# Mutating a minibinder against a SnoaL-like protein

The surface this binder covers is mostly β-strand, bordered by a loop and a helix, with hydrophobic side chains lying among polar and acidic ones. It belongs to a SnoaL-like protein from Flavobacteriaceae, and the sequence shown may be just one domain of that protein.

Target sequence: MKTNLQDLGKAYLSYLELNETQKIIDLFTEDGIVNSPIYGIMPASEFFNTLSTDTSNSKLKLLGIFVDPNATRIVLYFNYEWTLANQDKVKFDVVDVMTFDAENKIVSLHIIYDTVKSKGAVDKLKQQS

Starting binder, a helical minibinder of 93 residues: MSLRERIRASGGNLSPEDEEEAVYQVEAQMRFAKATSPTPEEALDSLEENSREFFSGLSDDQIFEFMEAAFERSSNPYYREVYEVFLARRRRQ

The predicted pose of the binder on its target:
């Protein structure tokens, strides 16, 4: 039976928009890893807990999902309006490369976006704390 | 402050606590390299590149010390293969 990785990607985006942090973490393997342009490379649980702390709202618009025919991975392409804990908002397009193991758990999430807008907003948030 | 900010503030002269956090960071980067690289040599390339980016401002010698510490304390057989590539490269220099 063919695995539908697109549904897993859509579930991830839904959980991200709804701030269902533990449901996101449960999609990953125990050793799952995230590479974030702002936060760097860290375990998935640490990353999503940090993101939840820094975020007051997430609004997403899915633009596309692409399945790699030669690997167990997908690419999510979406617009993200990120409202930080201090209520500042930034909006940018995101590419997520999501790699799965044989049990359809996420082993790696590589988050790619232009940090011109978000870097300054996060730096400001951290200075206020 | 983040570890990166503390590295910059210290001018690369890290406390023992910051050195431990640096090794922990390398361990996370080892997992990313394993997940995204098809061979141990490519995994090491990924690890070195991401470590130089994260630890911008530290010397290669300092970064390689953190990498060596992370390799030595790992029990994962895959990282032993990566470590052998690391050691072989260092012997050629």
């Amino acid at each position: 039976m063919k695995t539908n990785l697109q549904d897993l990607g859509k579930a991830y985006l839904s959980y991200l928009e709804l701030n269902e942090t533990q449901k996101i973490i449960d999609l990953f393997t125990e050793d799952g890893i995230v590479n974030s342009p702002i936060y760097g490379i860290m375990p998935a649980s640490e990353f999503f807990n940090t993101l939840s702390t820094d975020t007051s709202n997430s609004k997403l618009k899915l633009l596309g999902i692409f399945v790699d025919p030669n690997a167990t991975r997908i690419v999510l392409y979406f617009n993200y309006e990120w409202t930080l804990a201090n209520q500042d908002k930034v909006k940018f397009d995101v590419v997520d490369v999501m790699t799965f193991d044989a049990e359809n758990k996420i082993v790696s999430l590589h988050i790619i976006y232009d940090t011109v807008k978000s870097k300054g907003a996060v730096d400001k948030l951290k200075q206020q704390s | 402050m983040s570890l990166r900010e503390r590295i910059r503030a210290s001018g690369g002269n890290l406390s023992p606590e910051d050195e431990e956090e640096a090794v922990y960071q390398v361990e996370a980067q080892m997992r990313f390299a394993k997940a995204t690289s098809p061979t141990p040599e490519e995994a090491l390339d990924s690890l070195e590149e991401n470590s130089r980016e994260f630890f911008s401002g530290l010397s290669d010698d300092q970064i390689f010390e953190f990498m060596e510490a992370a390799f030595e304390r790992s029990s994962n057989p895959y990282y032993r293969e990566v470590y052998e590539v690391f050691l072989a490269r260092r012997r050629r220099q």

The binder meets the target mainly through its second helix. There, F32 rests against the target's I33, N35, I41 and H110, while R31 lies against the target's loop residue D31. Three more binder residues converge on the target's I41: Q25 hydrogen-bonds to its backbone, and Q29 and N50, the latter from helix 3, lean against it.

All structures and outcomes here are computed rather than measured, with effects on binding read from how the predicted interfaces score. Each candidate is made from the best design so far, the incumbent, and compared with it. Mutations always refer to binder residues.

## 1. R4→Q/A28→G

With R4→Q/A28→G, predicted affinity is lower. In the starting design, R4 on helix 1 only grazes the target's G40, and A28 on helix 2 brushes the target's I33, I41, M42 and P43. The candidate cannot be placed reliably on the target, so there are no new contacts to interpret. Glycine removes a methyl group and tends to destabilize helices, but the two mutations cannot be judged separately.

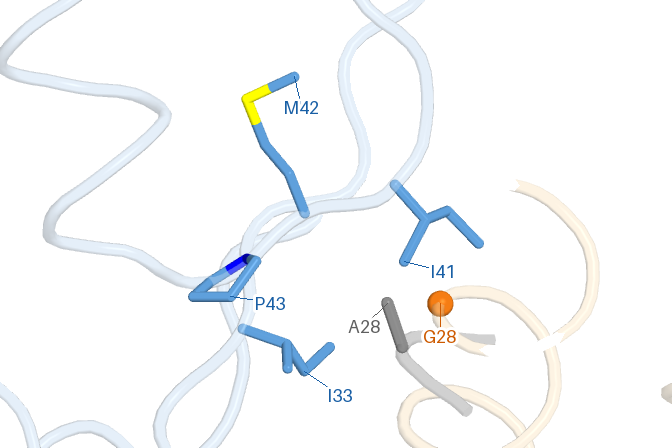
A28→G beside the target's I33, I41, M42 and P43, with the old side chain in gray, the new one in orange and target residues in blue. These views use one predicted model apiece and draw its polar contacts as dashes; the discussion ignores those that don't recur across predictions.

## 2. R31→M

The R31→M candidate is predicted to bind more weakly. Arginine lies against the target's D31, whereas with methionine the model finds no dependable binding position. Losing a positive charge beside an aspartate may matter in this starting interface, though that is only an inference.

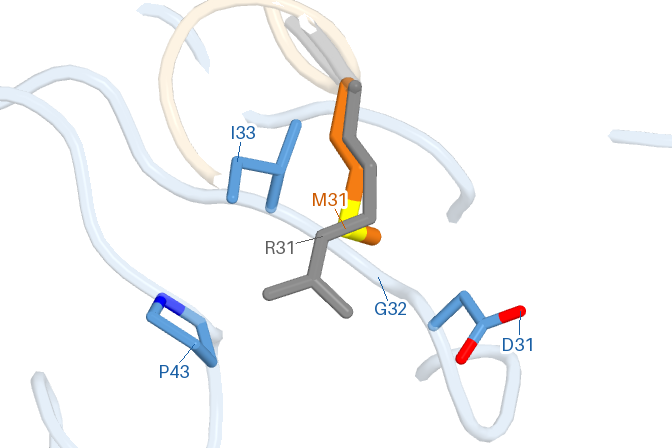
R31→M, overlaid on the earlier design's pose, with the target's D31, G32, I33 and P43.

## 3. R31→K/F32→H

R31→K/F32→H is inferior by the score, and its placement is uncertain. Lysine keeps the charge near the target's D31, while histidine puts a smaller, more polar ring where phenylalanine meets the target's I33, N35, I41 and H110. Preserving charge and aromatic character is not enough here, although either mutation could be responsible.

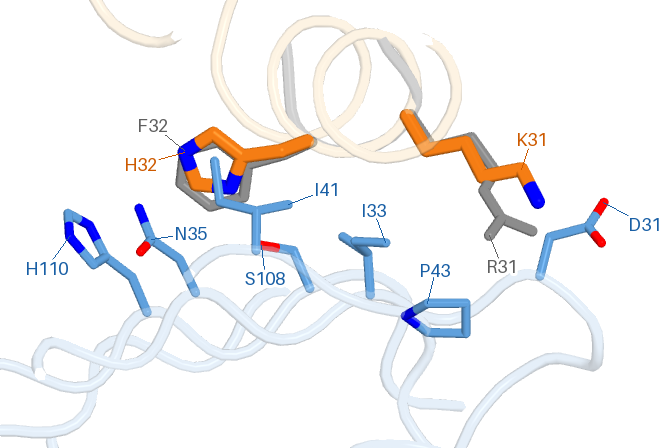
R31→K/F32→H, superimposed on the earlier pose, near the target's D31, I33, N35, I41 and H110.

## 4. A28→L/F32→Q

A28→L/F32→Q leaves predicted affinity about the same. Leucine turns alanine's light touch into real packing against the target's I33, I41 and P43. Glutamine hydrogen-bonds to the target's N35 and stays against I41, but gives up phenylalanine's contacts with I33 and H110. The binder's Q25 and N50 also lose their hold on I41. Gains and losses plausibly cancel, and the starting design remains the incumbent.

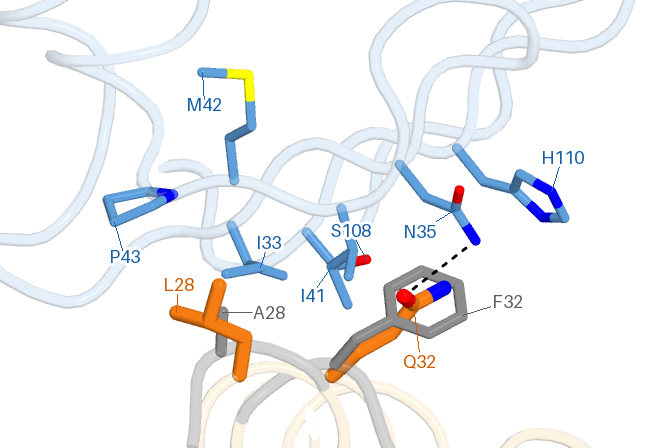
A28→L/F32→Q with the target's I33, N35, I41, P43 and H110.

## 5. A28→E/R31→Y

For A28→E/R31→Y, the model predicts weaker binding and offers no trustworthy arrangement of the complex. Glutamate brings a charge to where alanine skirts the target's hydrophobic I33, I41, M42 and P43, and tyrosine replaces the arginine beside the target's D31. Together they make the binder more negative near an acidic residue, which may be unfavorable.

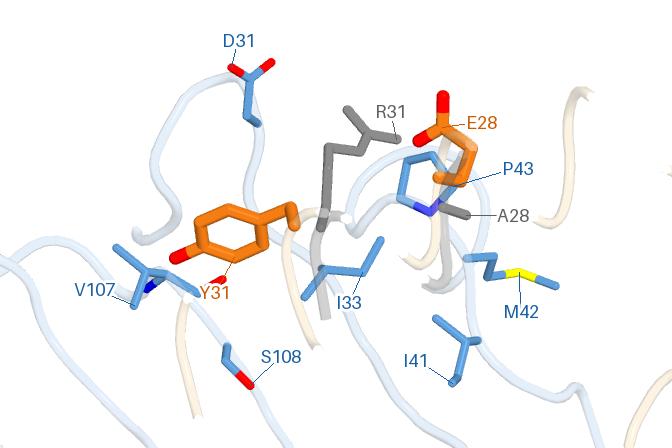
A28→E/R31→Y, laid over the earlier pose, with the target's D31, I33, I41, M42 and P43.

## 6. F32→M

F32→M lowers predicted affinity. Phenylalanine spans the target's I33, N35, I41 and H110, but the methionine candidate has no well-defined docking position. As this is a single mutation, it suggests that hydrophobicity alone does not suffice at position 32. A flexible chain may be a poor substitute for a broad, rigid ring.

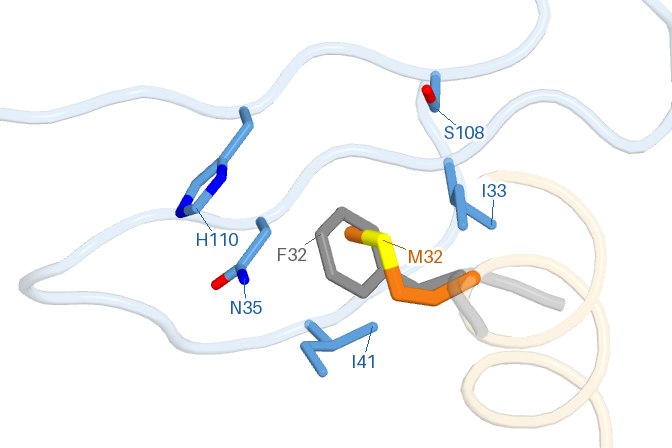
F32→M among the target's I33, N35, I41, S108 and H110.

## 7. Q29→M/R31→Y

By the score, Q29→M/R31→Y is inferior to the incumbent. The original residues contact the target's I41 and D31, respectively, and the new ones cannot be located with confidence. Both candidates containing R31→Y have now fared poorly. That casts suspicion on the tyrosine, but it has a companion mutation each time.

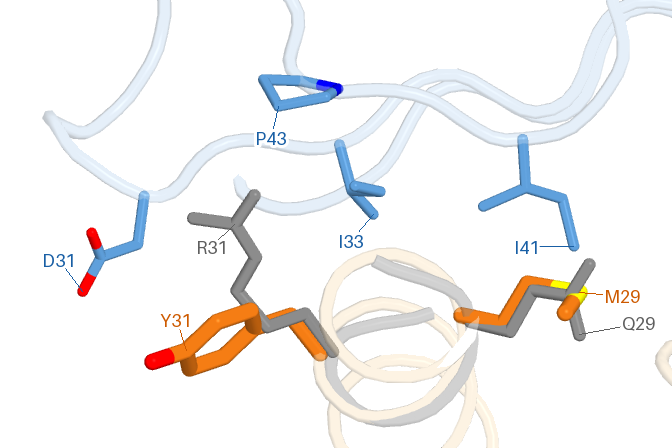
Q29→M/R31→Y, set onto the earlier pose, with the target's D31, I33, I41 and P43.

## 8. Y24→R/T36→Y

Y24→R/T36→Y is expected to bind more weakly. Both positions lie at the margins of helix 2's contact area, with Y24 just reaching the target's P43 and E46, and T36 just reaching its S108. The predicted complex becomes unreliable, and such faint original contacts do not explain why.

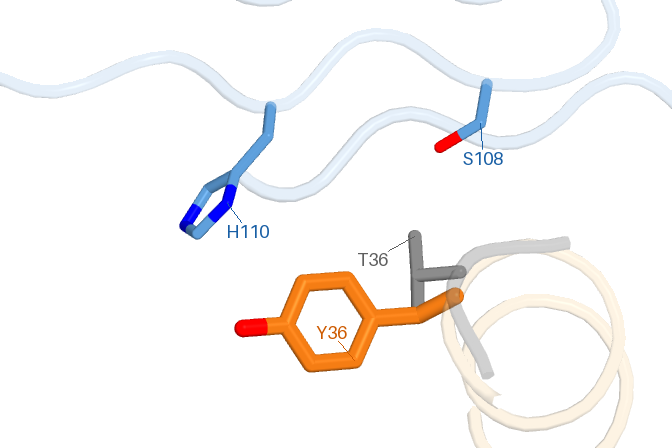
T36→Y next to the target's S108 and H110.

## 9. F32→W

Predicted affinity is higher with F32→W. Tryptophan retains phenylalanine's contacts with the target's I33, N35, I41 and H110 and extends to S108. Elsewhere, the binder's Y24 gains a hydrogen bond to the target's E46. The larger double ring probably covers this stretch of strand surface more completely, which fits the poor showing of the slimmer methionine. This candidate becomes the incumbent.

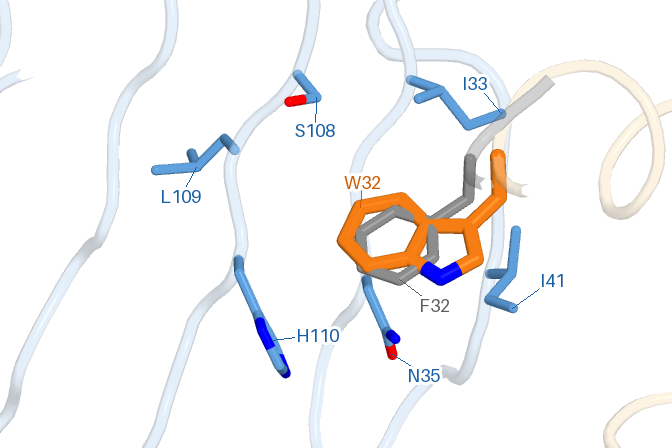
F32→W against the target's I33, N35, I41, S108, L109 and H110.

## 10. Y24→K/Q29→M

The pair Y24→K/Q29→M is superior by the score. Y24 had been touching and hydrogen-bonding to the target's E46, yet lysine makes no consistent contact with the target. Methionine sits against the target's I41, as glutamine did. A nonpolar neighbor may suit that isoleucine better, but the contacts do not clearly explain the gain or assign it to either mutation. They do show that the Y24 hydrogen bond is dispensable here. Both mutations are carried forward.

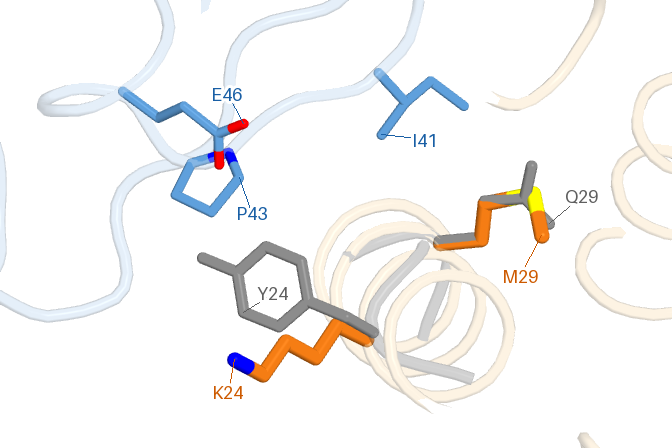
Y24→K/Q29→M with the target's I41, P43 and E46.

## 11. A28→Y

With A28→Y, the binder is predicted to bind more tightly. Alanine hardly reaches the target's I33, I41 and P43. Tyrosine lays its ring against I41, M42 and P43 and hydrogen-bonds to E46, while the binder's W32 gains a contact with the target's L109. Tyrosine appears well matched to this spot, offering a nonpolar ring to the hydrophobic residues and a hydroxyl to the acid beyond them. Y28 joins the incumbent.

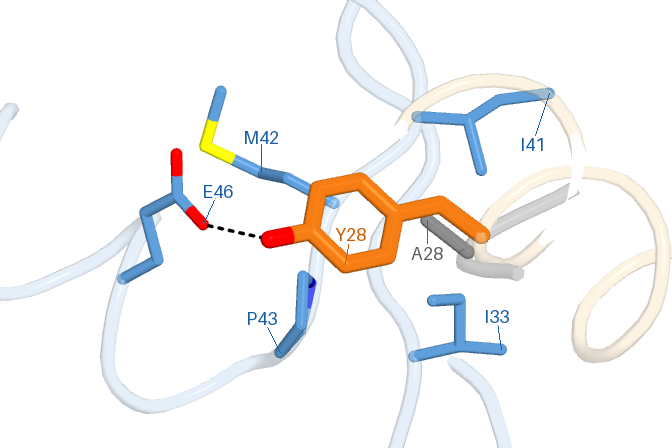
A28→Y beside the target's I33, I41, M42, P43 and E46.

## 12. R31→Q/W32→Y

Predicted affinity is far lower for R31→Q/W32→Y. In the incumbent, R31 lies across the target's D31, I33 and P43, whereas glutamine only skims the first two. Y32 stays against the target's I33, N35 and I41 and hydrogen-bonds to N35 and H110, but loses tryptophan's reach to S108 and L109. The new hydrogen bonds seem not to repay the lost packing, though the cost cannot be divided between the two positions.

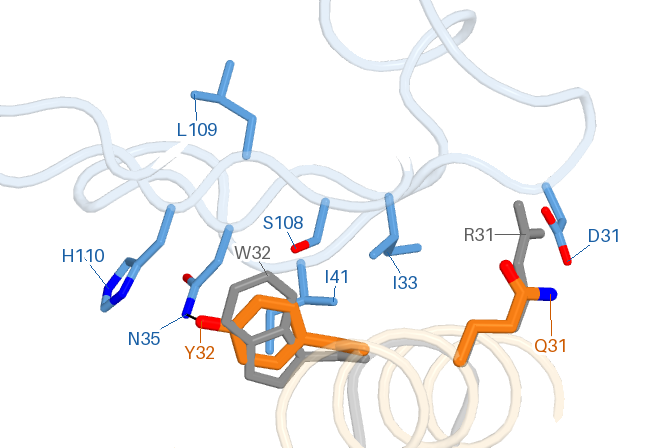
R31→Q/W32→Y with the target's D31, I33, N35, I41, S108, L109 and H110.

## 13. Y28→K

Y28→K weakens predicted binding. Lysine keeps tyrosine's contacts with the target's M42 and P43 and replaces the hydrogen bond to E46 with a salt bridge, but it no longer touches I41. An exposed salt bridge often contributes little because water competes for both charges, and here it apparently cannot make up for the missing ring.

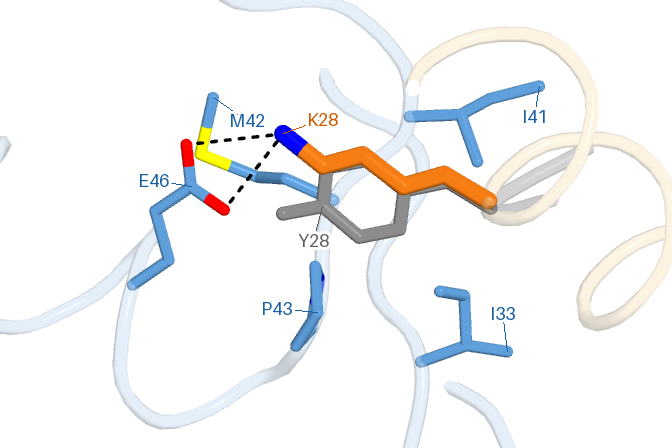
Y28→K near the target's I33, I41, M42, P43 and E46.

## 14. Y28→A/R31→A

The Y28→A/R31→A candidate comes out inferior by the score. Of tyrosine's target partners, A28 keeps only I41, losing M42, P43 and the hydrogen bond to E46. A31 keeps the target's I33 but not D31 or P43, and the binder's W32 loses its contact with L109. The smaller contact area is a likely cause, consistent with the earlier benefit of tyrosine over alanine.

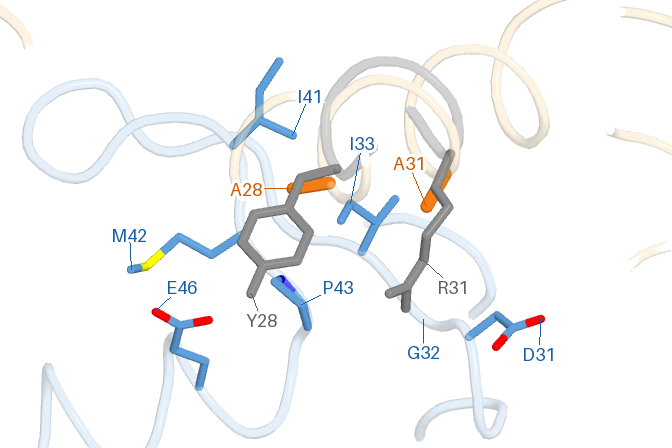
Y28→A/R31→A with the target's D31, I33, I41, M42, P43 and E46.

## 15. Y28→F

After Y28→F, predicted affinity is lower. Phenylalanine preserves the ring's contacts with the target's I41, M42 and P43, but has no hydroxyl to bond with E46. This is a clean comparison, since the side chains differ only by that group. Read alongside the lysine result, it suggests that position 28 benefits from both the ring and the polar tip.

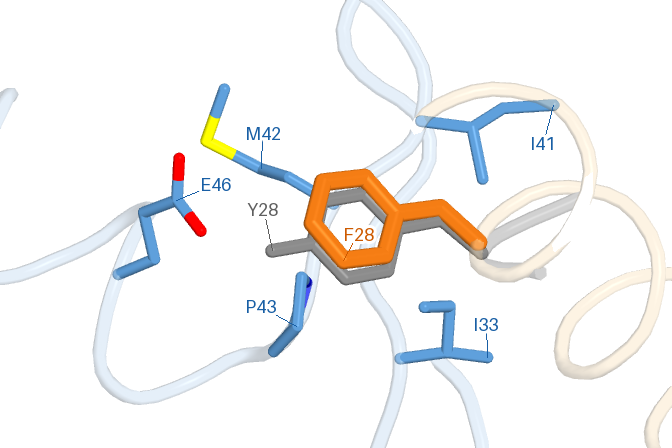
Y28→F beside the target's I33, I41, M42, P43 and E46.

## 16. Y28→A/R31→E

Y28→A/R31→E is predicted to bind far more weakly. Tyrosine's packing and hydrogen bond give way to glancing contacts with the target's I33, I41, M42 and P43. E31 still touches the target's I33, but places a negative charge close to its D31. This candidate differs from candidate 14 only in having glutamate instead of alanine at position 31, so the larger drop points to that residue, probably through charge repulsion.

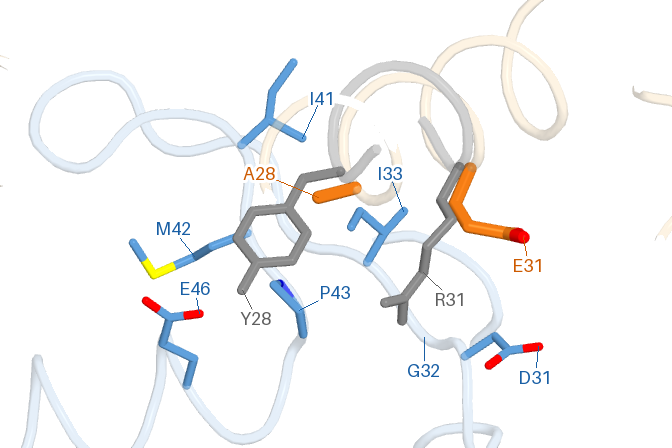
Y28→A/R31→E with the target's D31, I33, I41, M42, P43 and E46.

## 17. R31→M/F64→Y

R31→M/F64→Y raises predicted affinity. Methionine covers the same target residues as arginine, D31, I33 and P43, and the binder's Y28 now presses against the target's E46 as well as hydrogen-bonding to it. Position 64, on helix 4, makes no lasting target contact with either ring.

R31→M alone was unfavorable in the starting design. With W32 and Y28 anchoring the helix, a long nonpolar chain may serve well beside the target's I33 and P43. An indirect effect of Y64 is also possible, so neither mutation gets sole credit. Both are kept.

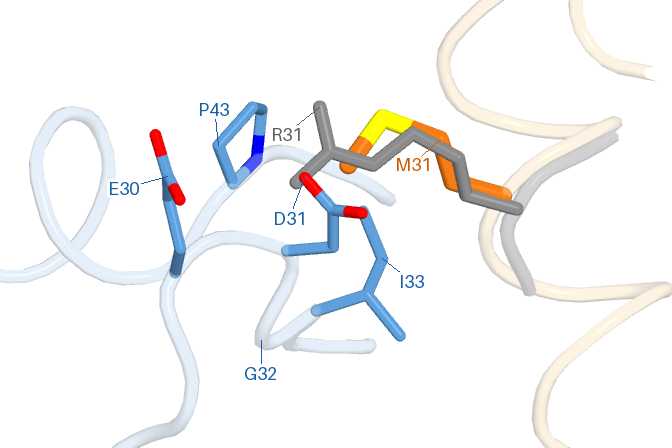
R31→M with the target's E30, D31, G32, I33 and P43.

## The resulting design

Candidate 17 is the best overall. It carries Y24→K/A28→Y/Q29→M/R31→M/F32→W/F64→Y, is far superior to the starting design by the score, and has a confidently predicted interface.

Final binder sequence: MSLRERIRASGGNLSPEDEEEAVKQVEYMMMWAKATSPTPEEALDSLEENSREFFSGLSDDQIYEFMEAAFERSSNPYYREVYEVFLARRRRQ

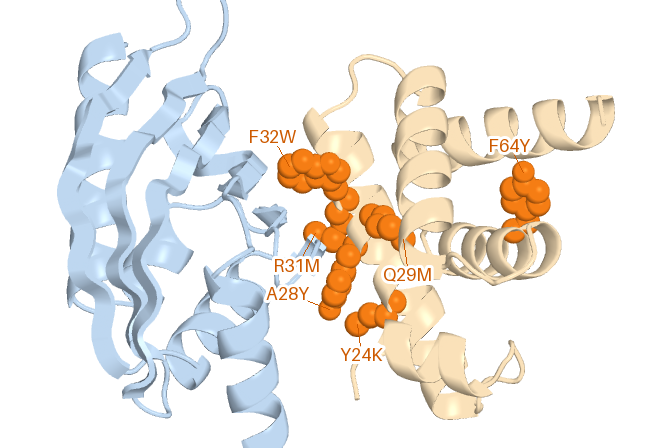
The whole final complex, with the target in pale blue, the binder in pale orange and side chains that differ from the start as orange spheres.

## What this target wants from a binder

The predictions favor a helix that presents two large aromatic side chains one turn apart. At binder position 32, tryptophan does best, spanning the target's I33, N35, I41, S108, L109 and H110. At position 28, tyrosine covers the target's I41, M42 and P43 while hydrogen-bonding to E46. Each improves the prediction as a single mutation, making them the best-supported choices.

Binder Q25 supplies a hydrogen bond to the backbone of the target's I41, although it was never mutated. Position 31 appears to suit a long side chain that reaches the target's D31, I33 and P43: arginine, or methionine in the final context. K24, M29 and Y64 arrive in paired changes, so their individual value is unknown.

The predictions argue against a negative charge next to the target's D31, against methionine in place of the ring at position 32, and against removing either the ring or the hydroxyl at position 28. On this surface, they favor polar bonds that come on top of broad packing over those gained at its expense.